Mutating a nanobody against dehydratase GME11372

A lysine on a strand of the target meets the starting nanobody in several ways: it forms a salt bridge with a glutamate, lies against a tyrosine and hydrogen-bonds to the backbone. The target is dehydratase GME11372 from Pestalotiopsis microspora.

Target sequence: MSSQPAADDVIGCLAAVYDWAESFDTKDWDRLRTVLAPTMRIDYTQVMGKIWESMPADDFIPLASDPKFLGNPLLKTQHFIGASKWEKTSDDEITGRHQVRVAHQRYADSGMKEVAKKGHAHGGATTWFKRVDGVWKFAGLCPDIRWSEYNYDEMFGEN

Starting nanobody: EVQLLESGGGLVQPGGSLRLSCAASGFTFRNAAMSWVRQAPGKGPEWVSGISGRAGITYYADSVQGRFTISRDNSKNTLYLQMNSLRAEDTAVYYCARISPDATSLYYSVDEIDSRGQGTLVTVSS

A model of the two together, with the target as the first chain:
């Protein structure tokens, strides 16, 4: 049985998902480490074709920060998280459901002036949070890409 | 029903090139992680190359790094393997494979395959 979380729980989860998104958008991987639960559910079915039911945070960070993925220094992103719904699934677990848009723009070189490609994903996401030592931590996500535009399918991997 | 059909194999001299293709159907191709696996006569299967779903991140076995290029065309549901600088040890039946979404490894391997085609023979003969 699930319930609506208390307001302070929601504020904590909002802070966690903000720090998660901001970490990717500014490529601050040390910040990312501070927001993650020790183990995570990563459902990247639509992104990488794989699901990890219990991925250690120490494995997630190299995955996300890979220069072939979100760690590409020529790639700028904006993970915009809009309206959200929250469900408390246990005393220490919350599920979030969000409207999401992610903008991507990859530049031709380190001058960061000439745009080589752009591509944007639109849809939603499910997020999972665990309370760890009294603090809500980001514990996973499942993107739900409903449509995309421009060169989204070519945004990652090789230049 | 997952269907994978490889083509493009043949006889080629050392140093030559071939391009393999794999027509895919029965699943959402653009989301799926895909790989090429080969099996030489009398040997076990060997993972060659993999490509993630929409992220398009590519991975290669050490034995083919720099010589082979995996790619995909999501609009045509087709996976490719460009093989350059071919060597006698590249002789094998090459299989197009879908990687299980339930796999727990960060890297693609033979153990993560849930579907493969019937294969296409590549012979590199000096």
């Amino acid at each position: 049985m699930s319930s609506q979380p208390a307001a302070d729980d929601v504020i904590g989860c909002l802070a966690a998902v903000y720090d998660w998104a901001e970490s990717f958008d500014t490529k601050d991987w040390d910040r990312l480490r501070t927001v993650l639960a020790p183990t995570m559910r990563i459902d990247y079915t639509q992104v990488m074709g794989k699901i990890w039911e219990s991925m250690p945070a120490d494995d997630f960070i190299p995955l996300a920060s890979d220069p072939k993925f979100l760690g590409n220094p020529l790639l700028k992103t904006q993970h915009f998280i809009g309206a959200s719904k929250w469900e408390k699934t246990s005393d220490d677990e919350i599920t979030g459901r969000h409207q999401v848009r992610v903008a991507h723009q990859r530049y031709a070189d380190s001058g960061m002036k000439e745009v080589a490609k752009k591509g944007h994903a639109h849809g939603g996401a499910t997020t999972w949070f665990k309370r760890v030592d009294g603090v809500w931590k980001f514990a996973g996500l499942c993107p739900d890409i409903r449509w995309s535009e421009y060169n989204y399918d070519e945004m990652f991997g090789e230049n | 029903e997952v269907q994978l059909l490889e083509s493009g194999g043949g006889l080629v001299q050392p140093g030559g090139s071939l391009r393999l293709s794999c027509a895919a159907s029965g699943f959402t191709f653009r989301n799926a992680a895909m790989s090429w696996v080969r099996q030489a006569p009398g040997k076990g299967p060997e993972w060659v190359s993999g490509i993630s779903g929409r992220a398009g991140i590519t991975y290669y076995a050490d034995s083919v790094q720099g010589r082979f290029t995996i790619s995909r065309d999501n609009s045509k549901n087709t996976l490719y393997l460009q093989m350059n600088s071919l060597r006698a040890e590249d002789t094998a039946v090459y299989y197009c494979a879908r990687i299980s979404p339930d796999a727990t490894s960060l890297y693609y391997s033979v153990d993560e395959i849930d579907s493969r085609g019937q294969g296409t023979l590549v012979t590199v003969s000096s």

Numbering runs sequentially along each chain, not by an antibody scheme. The lysine is target K50, and the binder's CDR3 loop engages it along with target I51 and W52. CDR1 bonds to target G49, while CDR2 covers target V47 and M48 in a helix and reaches loop residues including K68, F69 and Y152.

All structures and binding changes here are computed predictions, not observations. Each design mutates the working design, meaning the best binder so far, and replaces it only if it fares better.

Design 1. Q: Is the S52→A, T58→K, P101→L variant worse at binding than the starting nanobody? A: No, it is predicted to be far better, and it becomes the working design. Binder L101 keeps proline's backbone hydrogen bond to target I51 and adds packing against target T45, G49, K50 and I51. Binder positions 52 and 58 keep their contacts, so leucine looks the likeliest contributor, though this design cannot separate the three.

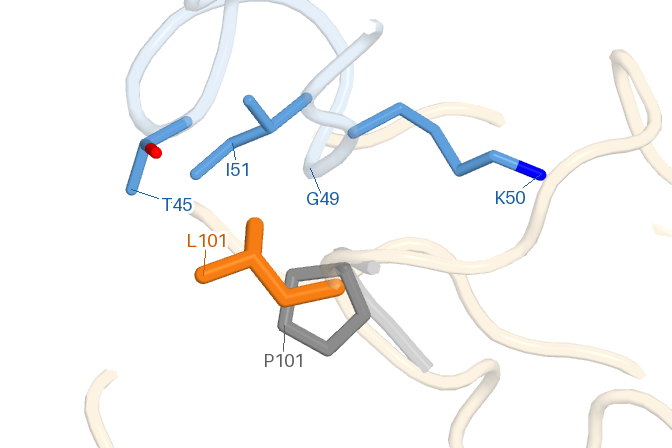
P101→L, with the old side chain gray, the new one orange, and target T45, G49, K50 and I51 blue. The close-ups each come from a single predicted structure, whose polar contacts are dashed; the text counts only contacts that most of the models share.

Design 2. Q: What does I57→F do to binding? A: It leaves predicted binding about unchanged. Isoleucine rests on target K68 and F69, whereas phenylalanine reaches target M48, L63, D66 and F69. Binder R54 gains a salt bridge but loses packing, so gains and losses may cancel.

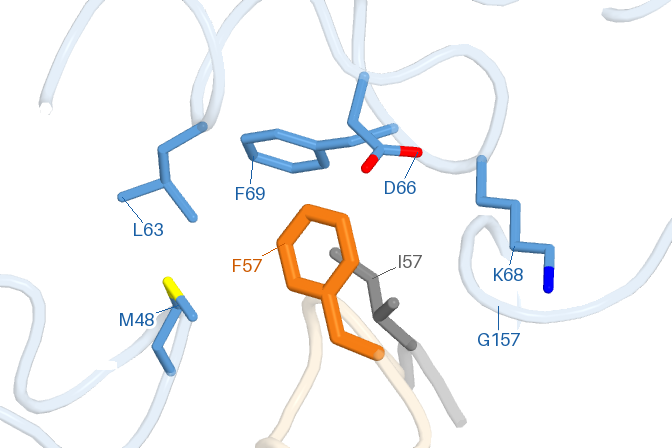
I57→F beside target M48, L63, D66, K68 and F69.

Design 3. Q: What would you expect D102→R with L106→P to do to binding strength, if anything? A: Probably nothing, by the prediction. Binder D102 only grazes target I51, while R102 forms a salt bridge with target E53 but sits near the like charge of target R41. Proline gives up most of leucine's contact with target W52.

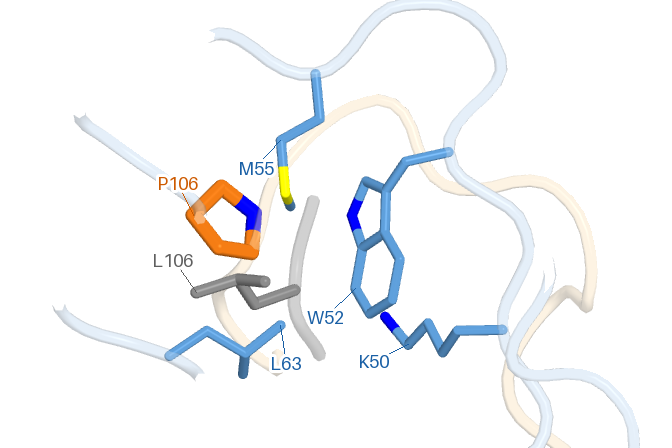
L106→P with target K50, W52, M55 and L63.

Design 4. Q: Is the L101→Q variant better, worse or a tie? A: Worse, as modelled. Glutamine still bonds to and lies against target I51, but loses leucine's packing on target T45, G49 and K50. A polar amide seems a poor substitute for a nonpolar tip here.

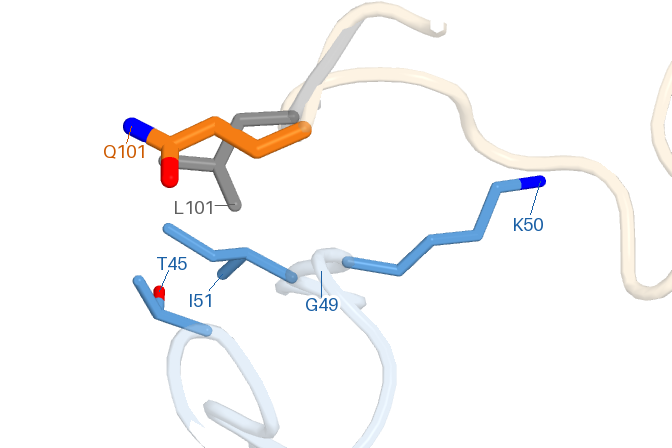
L101→Q with target T45, G49, K50 and I51.

Design 5. Q: Should I worry about what R54→L does to binding? A: No, it is predicted to leave binding about the same. Arginine lies against target Q46, I145 and Y152. Leucine keeps only the Q46 packing, but retains the backbone bond to target V47 and adds one to Q46. The positive charge therefore appears dispensable.

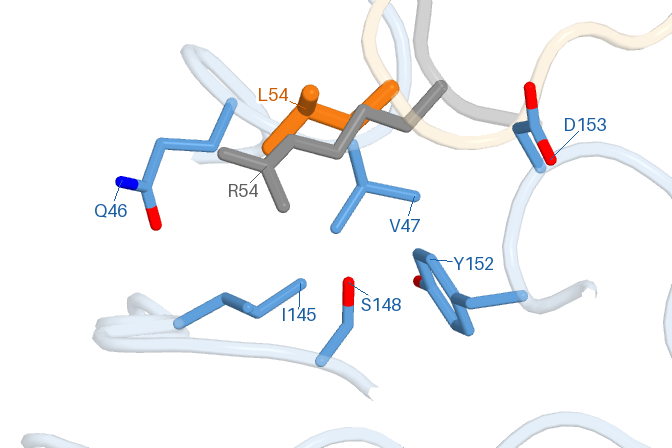
R54→L among target Q46, V47, I145 and Y152.

Design 6. Q: What would you expect if A103→Q were tested against the target? A: Expect roughly unchanged binding. Alanine hardly meets the target, while glutamine lies on target W52 and bonds to the backbone of target I51, E53 and S54. Binder E112 loses its salt bridge to target K50, and binder L106 its packing on W52, perhaps offsetting the gains.

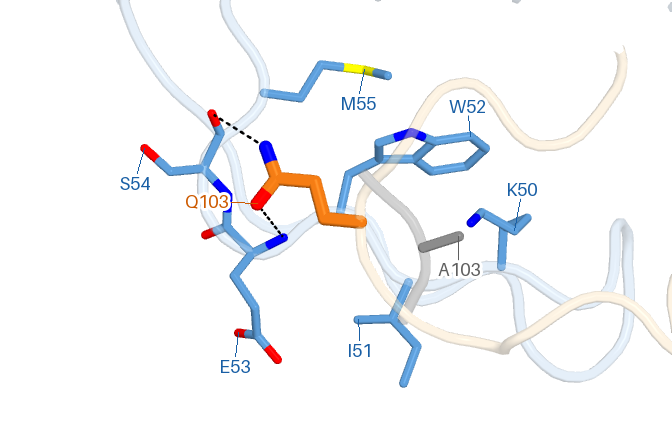
A103→Q alongside target I51, W52, E53 and S54.

Design 7. Q: Does the L101→V variant bind worse than the working design? A: Yes, it is predicted to be worse. Valine preserves the backbone bond and packing at target I51, but no longer covers target T45, G49 and K50. Being nonpolar is apparently not enough without leucine's reach.

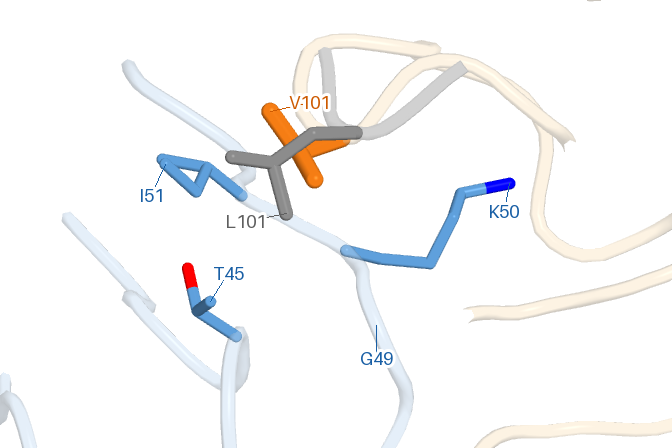
L101→V with target T45, G49, K50 and I51.

Design 8. Q: How does S100→N affect binding? A: It slightly impairs predicted binding. Serine brushes target G49 and K50, and asparagine only G49. Contacts are both gained and lost over in CDR2, and none clearly explains the small decline.

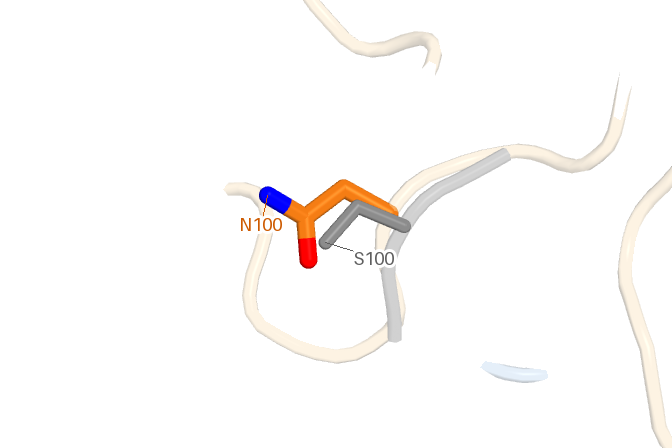
S100→N, with no target residue close enough to be drawn.

Design 9. Q: What, if anything, should G53→W with R54→M do to binding strength? A: Probably weaken it greatly, the prediction says. Binder G53 and R54 normally pair their backbones with target M48 and V47. The variant has no reliable pose, so its contacts are unknown. Since position 54 tolerates leucine, crowding by tryptophan is the likelier cause.

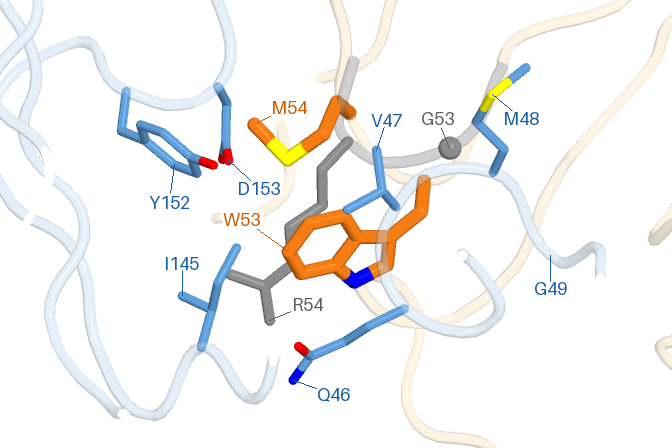
G53→W and R54→M near target Q46, V47, M48 and G49.

Design 10. Q: Better, worse or tie for A52→P, R54→V and Y107→D together? A: Far worse, as computed. In the working design, binder A52 rests on target M48, binder R54 bonds to target V47, and binder Y107 skims target K50. The variant cannot be placed with confidence. Proline may distort CDR2, but no single mutation can be blamed.

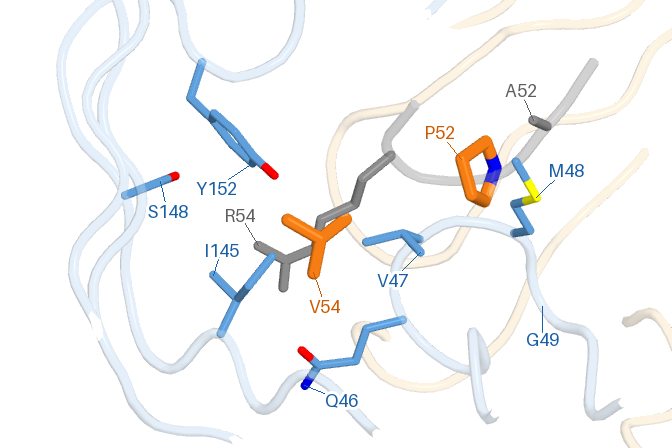
A52→P and R54→V near target Q46, V47, M48 and Y152.

Design 11. Q: Should I worry about R54→V combined with A103→G? A: Yes, binding is predicted to worsen. Valine keeps arginine's packing partners, but its backbone bond moves from target V47 to Q46, and binder N31 and G53 lose theirs to target G49 and M48. Binder G103 gains bonds to target I51 and W52, which suggests that the cost arises around position 54.

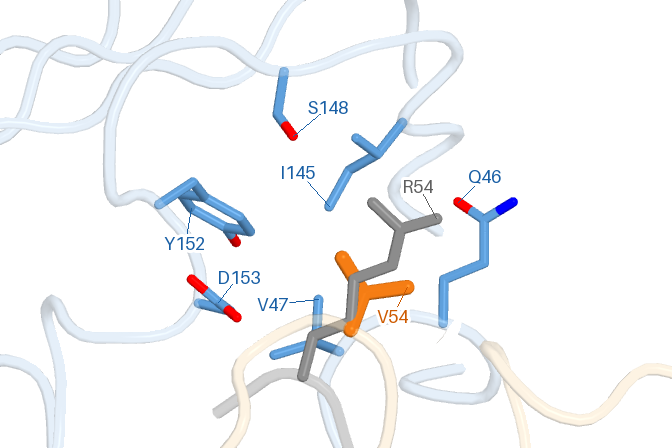
R54→V among target Q46, V47, I145 and Y152.

Design 12. Q: What would you expect from a binder carrying R30→N, L101→G and L106→D? A: Expect much weaker binding. These mutations remove the side chains that form a salt bridge with target D153, cover the patch around target I51 and lean on target W52. No dependable pose emerges. Losing L101 probably matters, given designs 4 and 7, but its share is unknown.

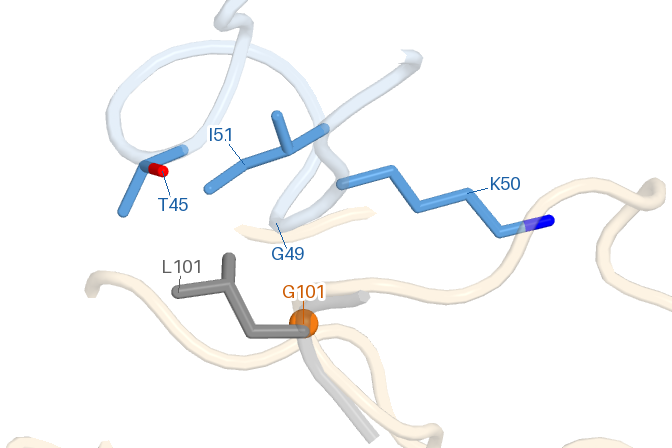
L101→G with target T45, G49, K50 and I51.

Design 13. Q: Is the A33→W, A55→K, K58→W variant worse than the working design? A: No, it is predicted to be about equivalent, in a shifted pose. Binder W33 settles against target M48, K50 and W52, and binder W58 trades target K68 for E154, G157, E158 and N159. Binder K55 gives up alanine's fit against target V47, F69 and F156, which may cancel whatever the tryptophans add.

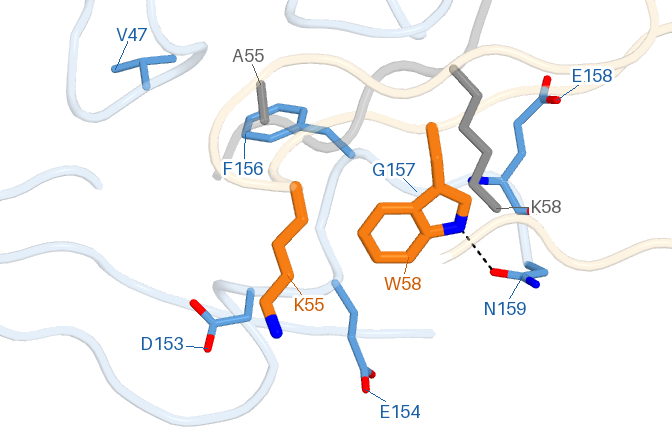
A55→K and K58→W with target V47, D153, E154, F156, G157 and E158.

Design 14. Q: What does L101→P do to binding? A: It impairs modelled binding. Restoring the starting proline keeps the backbone bond to target I51 but removes the packing on target T45, G49, K50 and I51. This isolates one mutation from design 1 and shows that leucine contributes to that gain.

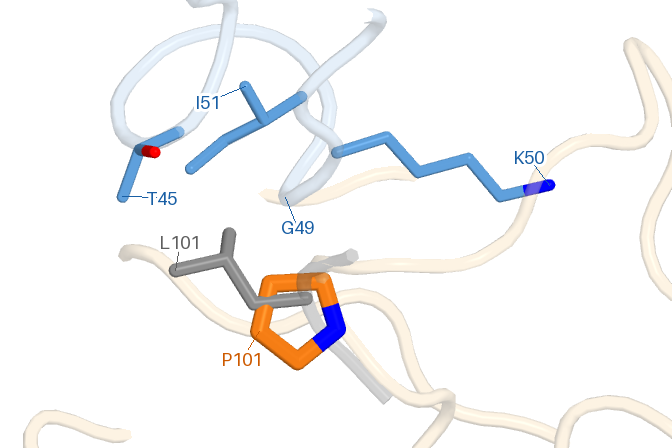
L101→P with target T45, G49, K50 and I51.

Design 15. Q: What would you expect G53→V, L106→W and Y107→L to do to binding strength? A: Probably weaken it greatly, according to the prediction. The original residues bond to target M48, lie on target W52 and graze target K50, respectively, and the new pose is too uncertain to read. As in design 9, binder position 53 may lack room for a side chain, though neither design tests it alone.

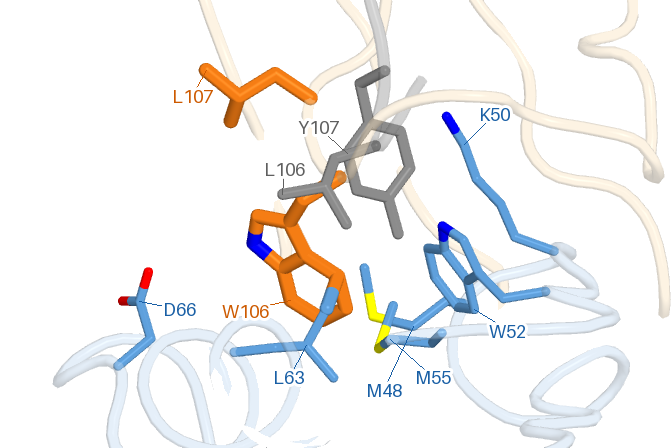
L106→W and Y107→L near target M48, K50, W52 and M55.

Design 16. Q: How would you tag N31→T with R54→E: better, worse or tie? A: Far worse, as predicted. Binder N31 and R54 both touch target Q46 and bond to the target backbone, but neither replacement holds a steady contact, and the pose shifts. Glutamate may be repelled by nearby target D153, although threonine could also be responsible.

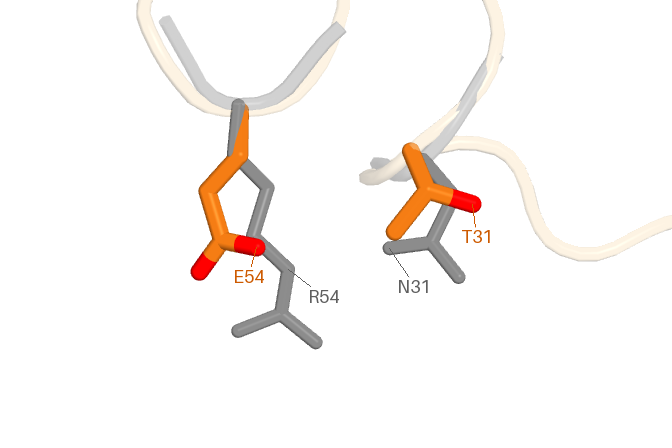
N31→T and R54→E, with the old binder laid onto the new pose and no target residue close enough to be drawn.

Design 17. Q: Should I worry about I99→L combined with L106→P? A: No, it is predicted to enhance binding, and this becomes the working design. Binder L99 packs against target K50, which isoleucine only brushes. Proline mostly withdraws from target W52, while binder A103 gains packing there and a backbone bond to target I51. L106→P also appears in the tie of design 3, which points toward L99, but neither mutation is tested alone.

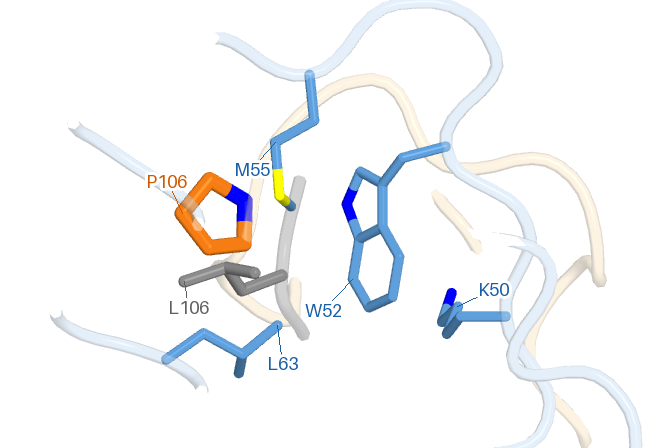
L106→P with target K50, W52, M55 and L63.

Design 18. Q: What would you expect if A103→G were now applied alone? A: Expect slightly stronger binding, so this becomes the working design. Glycine keeps the backbone bond to target I51 and exchanges alanine's packing on target K50 and W52 for a hydrogen bond from its own backbone to W52. Its flexibility may ease that fit. This also casts suspicion on R54→V in design 11, though the background differs.

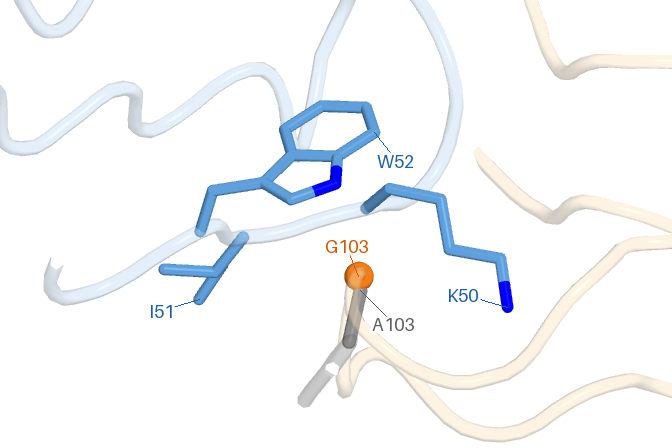
A103→G beside target K50, I51 and W52.

Design 19. Q: Is the A32→N, A33→D variant worse at binding than the working design? A: Yes, it is predicted to be far worse. Binder A32 has no steady contact, and binder A33 only skims target M48, G49 and K50. With no trustworthy pose, contacts cannot explain the loss. Larger polar residues may crowd this spot or reshape CDR1.

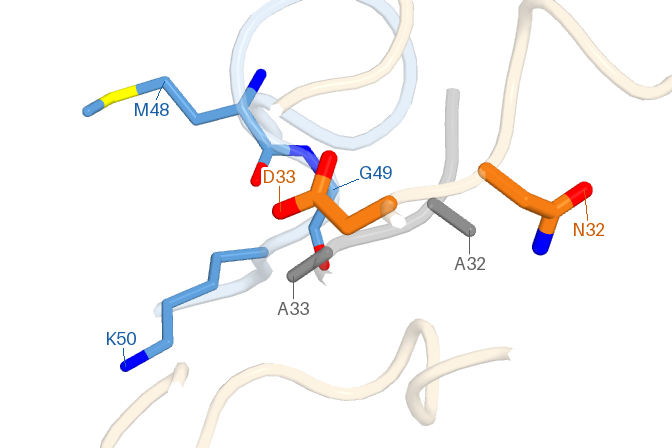
A32→N and A33→D near target M48, G49 and K50.

The best overall is design 18, which carries S52→A, T58→K, I99→L, P101→L, A103→G and L106→P. It is predicted to bind far better than the starting nanobody, with a confidently modelled interface.

Final nanobody: EVQLLESGGGLVQPGGSLRLSCAASGFTFRNAAMSWVRQAPGKGPEWVSGIAGRAGIKYYADSVQGRFTISRDNSKNTLYLQMNSLRAEDTAVYYCARLSLDGTSPYYSVDEIDSRGQGTLVTVSS

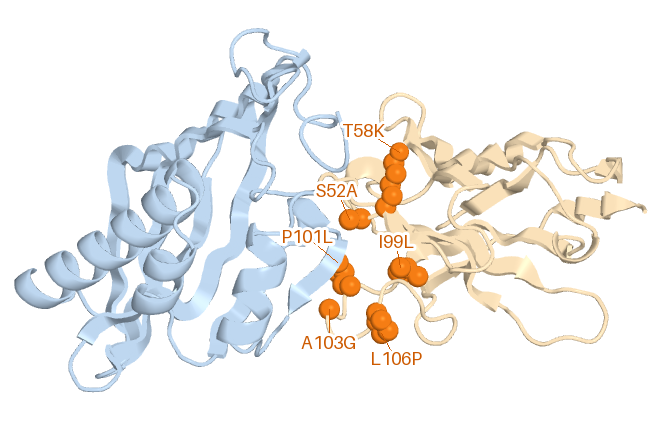
The whole final complex, with the target pale blue, the binder pale orange and the side chains that differ from the start as orange spheres.

The predictions favor a binder that pairs its backbone with the target stretch from V47 to I51. Binder R54 and A55 bond to target V47, binder G53 to target M48, binder N31 to target G49, and binder L101 and G103 to target I51.

The clearest side-chain preference is leucine at binder position 101, nonpolar and long enough to cover target T45, G49, K50 and I51. Proline, valine and glutamine all fare worse. Glycine is slightly favored at binder position 103, and leucine at 99, against target K50, is favored together with proline at 106. Binder position 54 accepts arginine or leucine, and 57 accepts isoleucine or phenylalanine against target F69.

The predictions also favor keeping G53, N31 and a small residue at 32 in the binder, and avoiding proline at 52 and acidic residues at 33, 54, 106 and 107, although these cautions all come from combined mutations. Larger side chains that win new contacts while displacing existing ones tend to bring no predicted gain.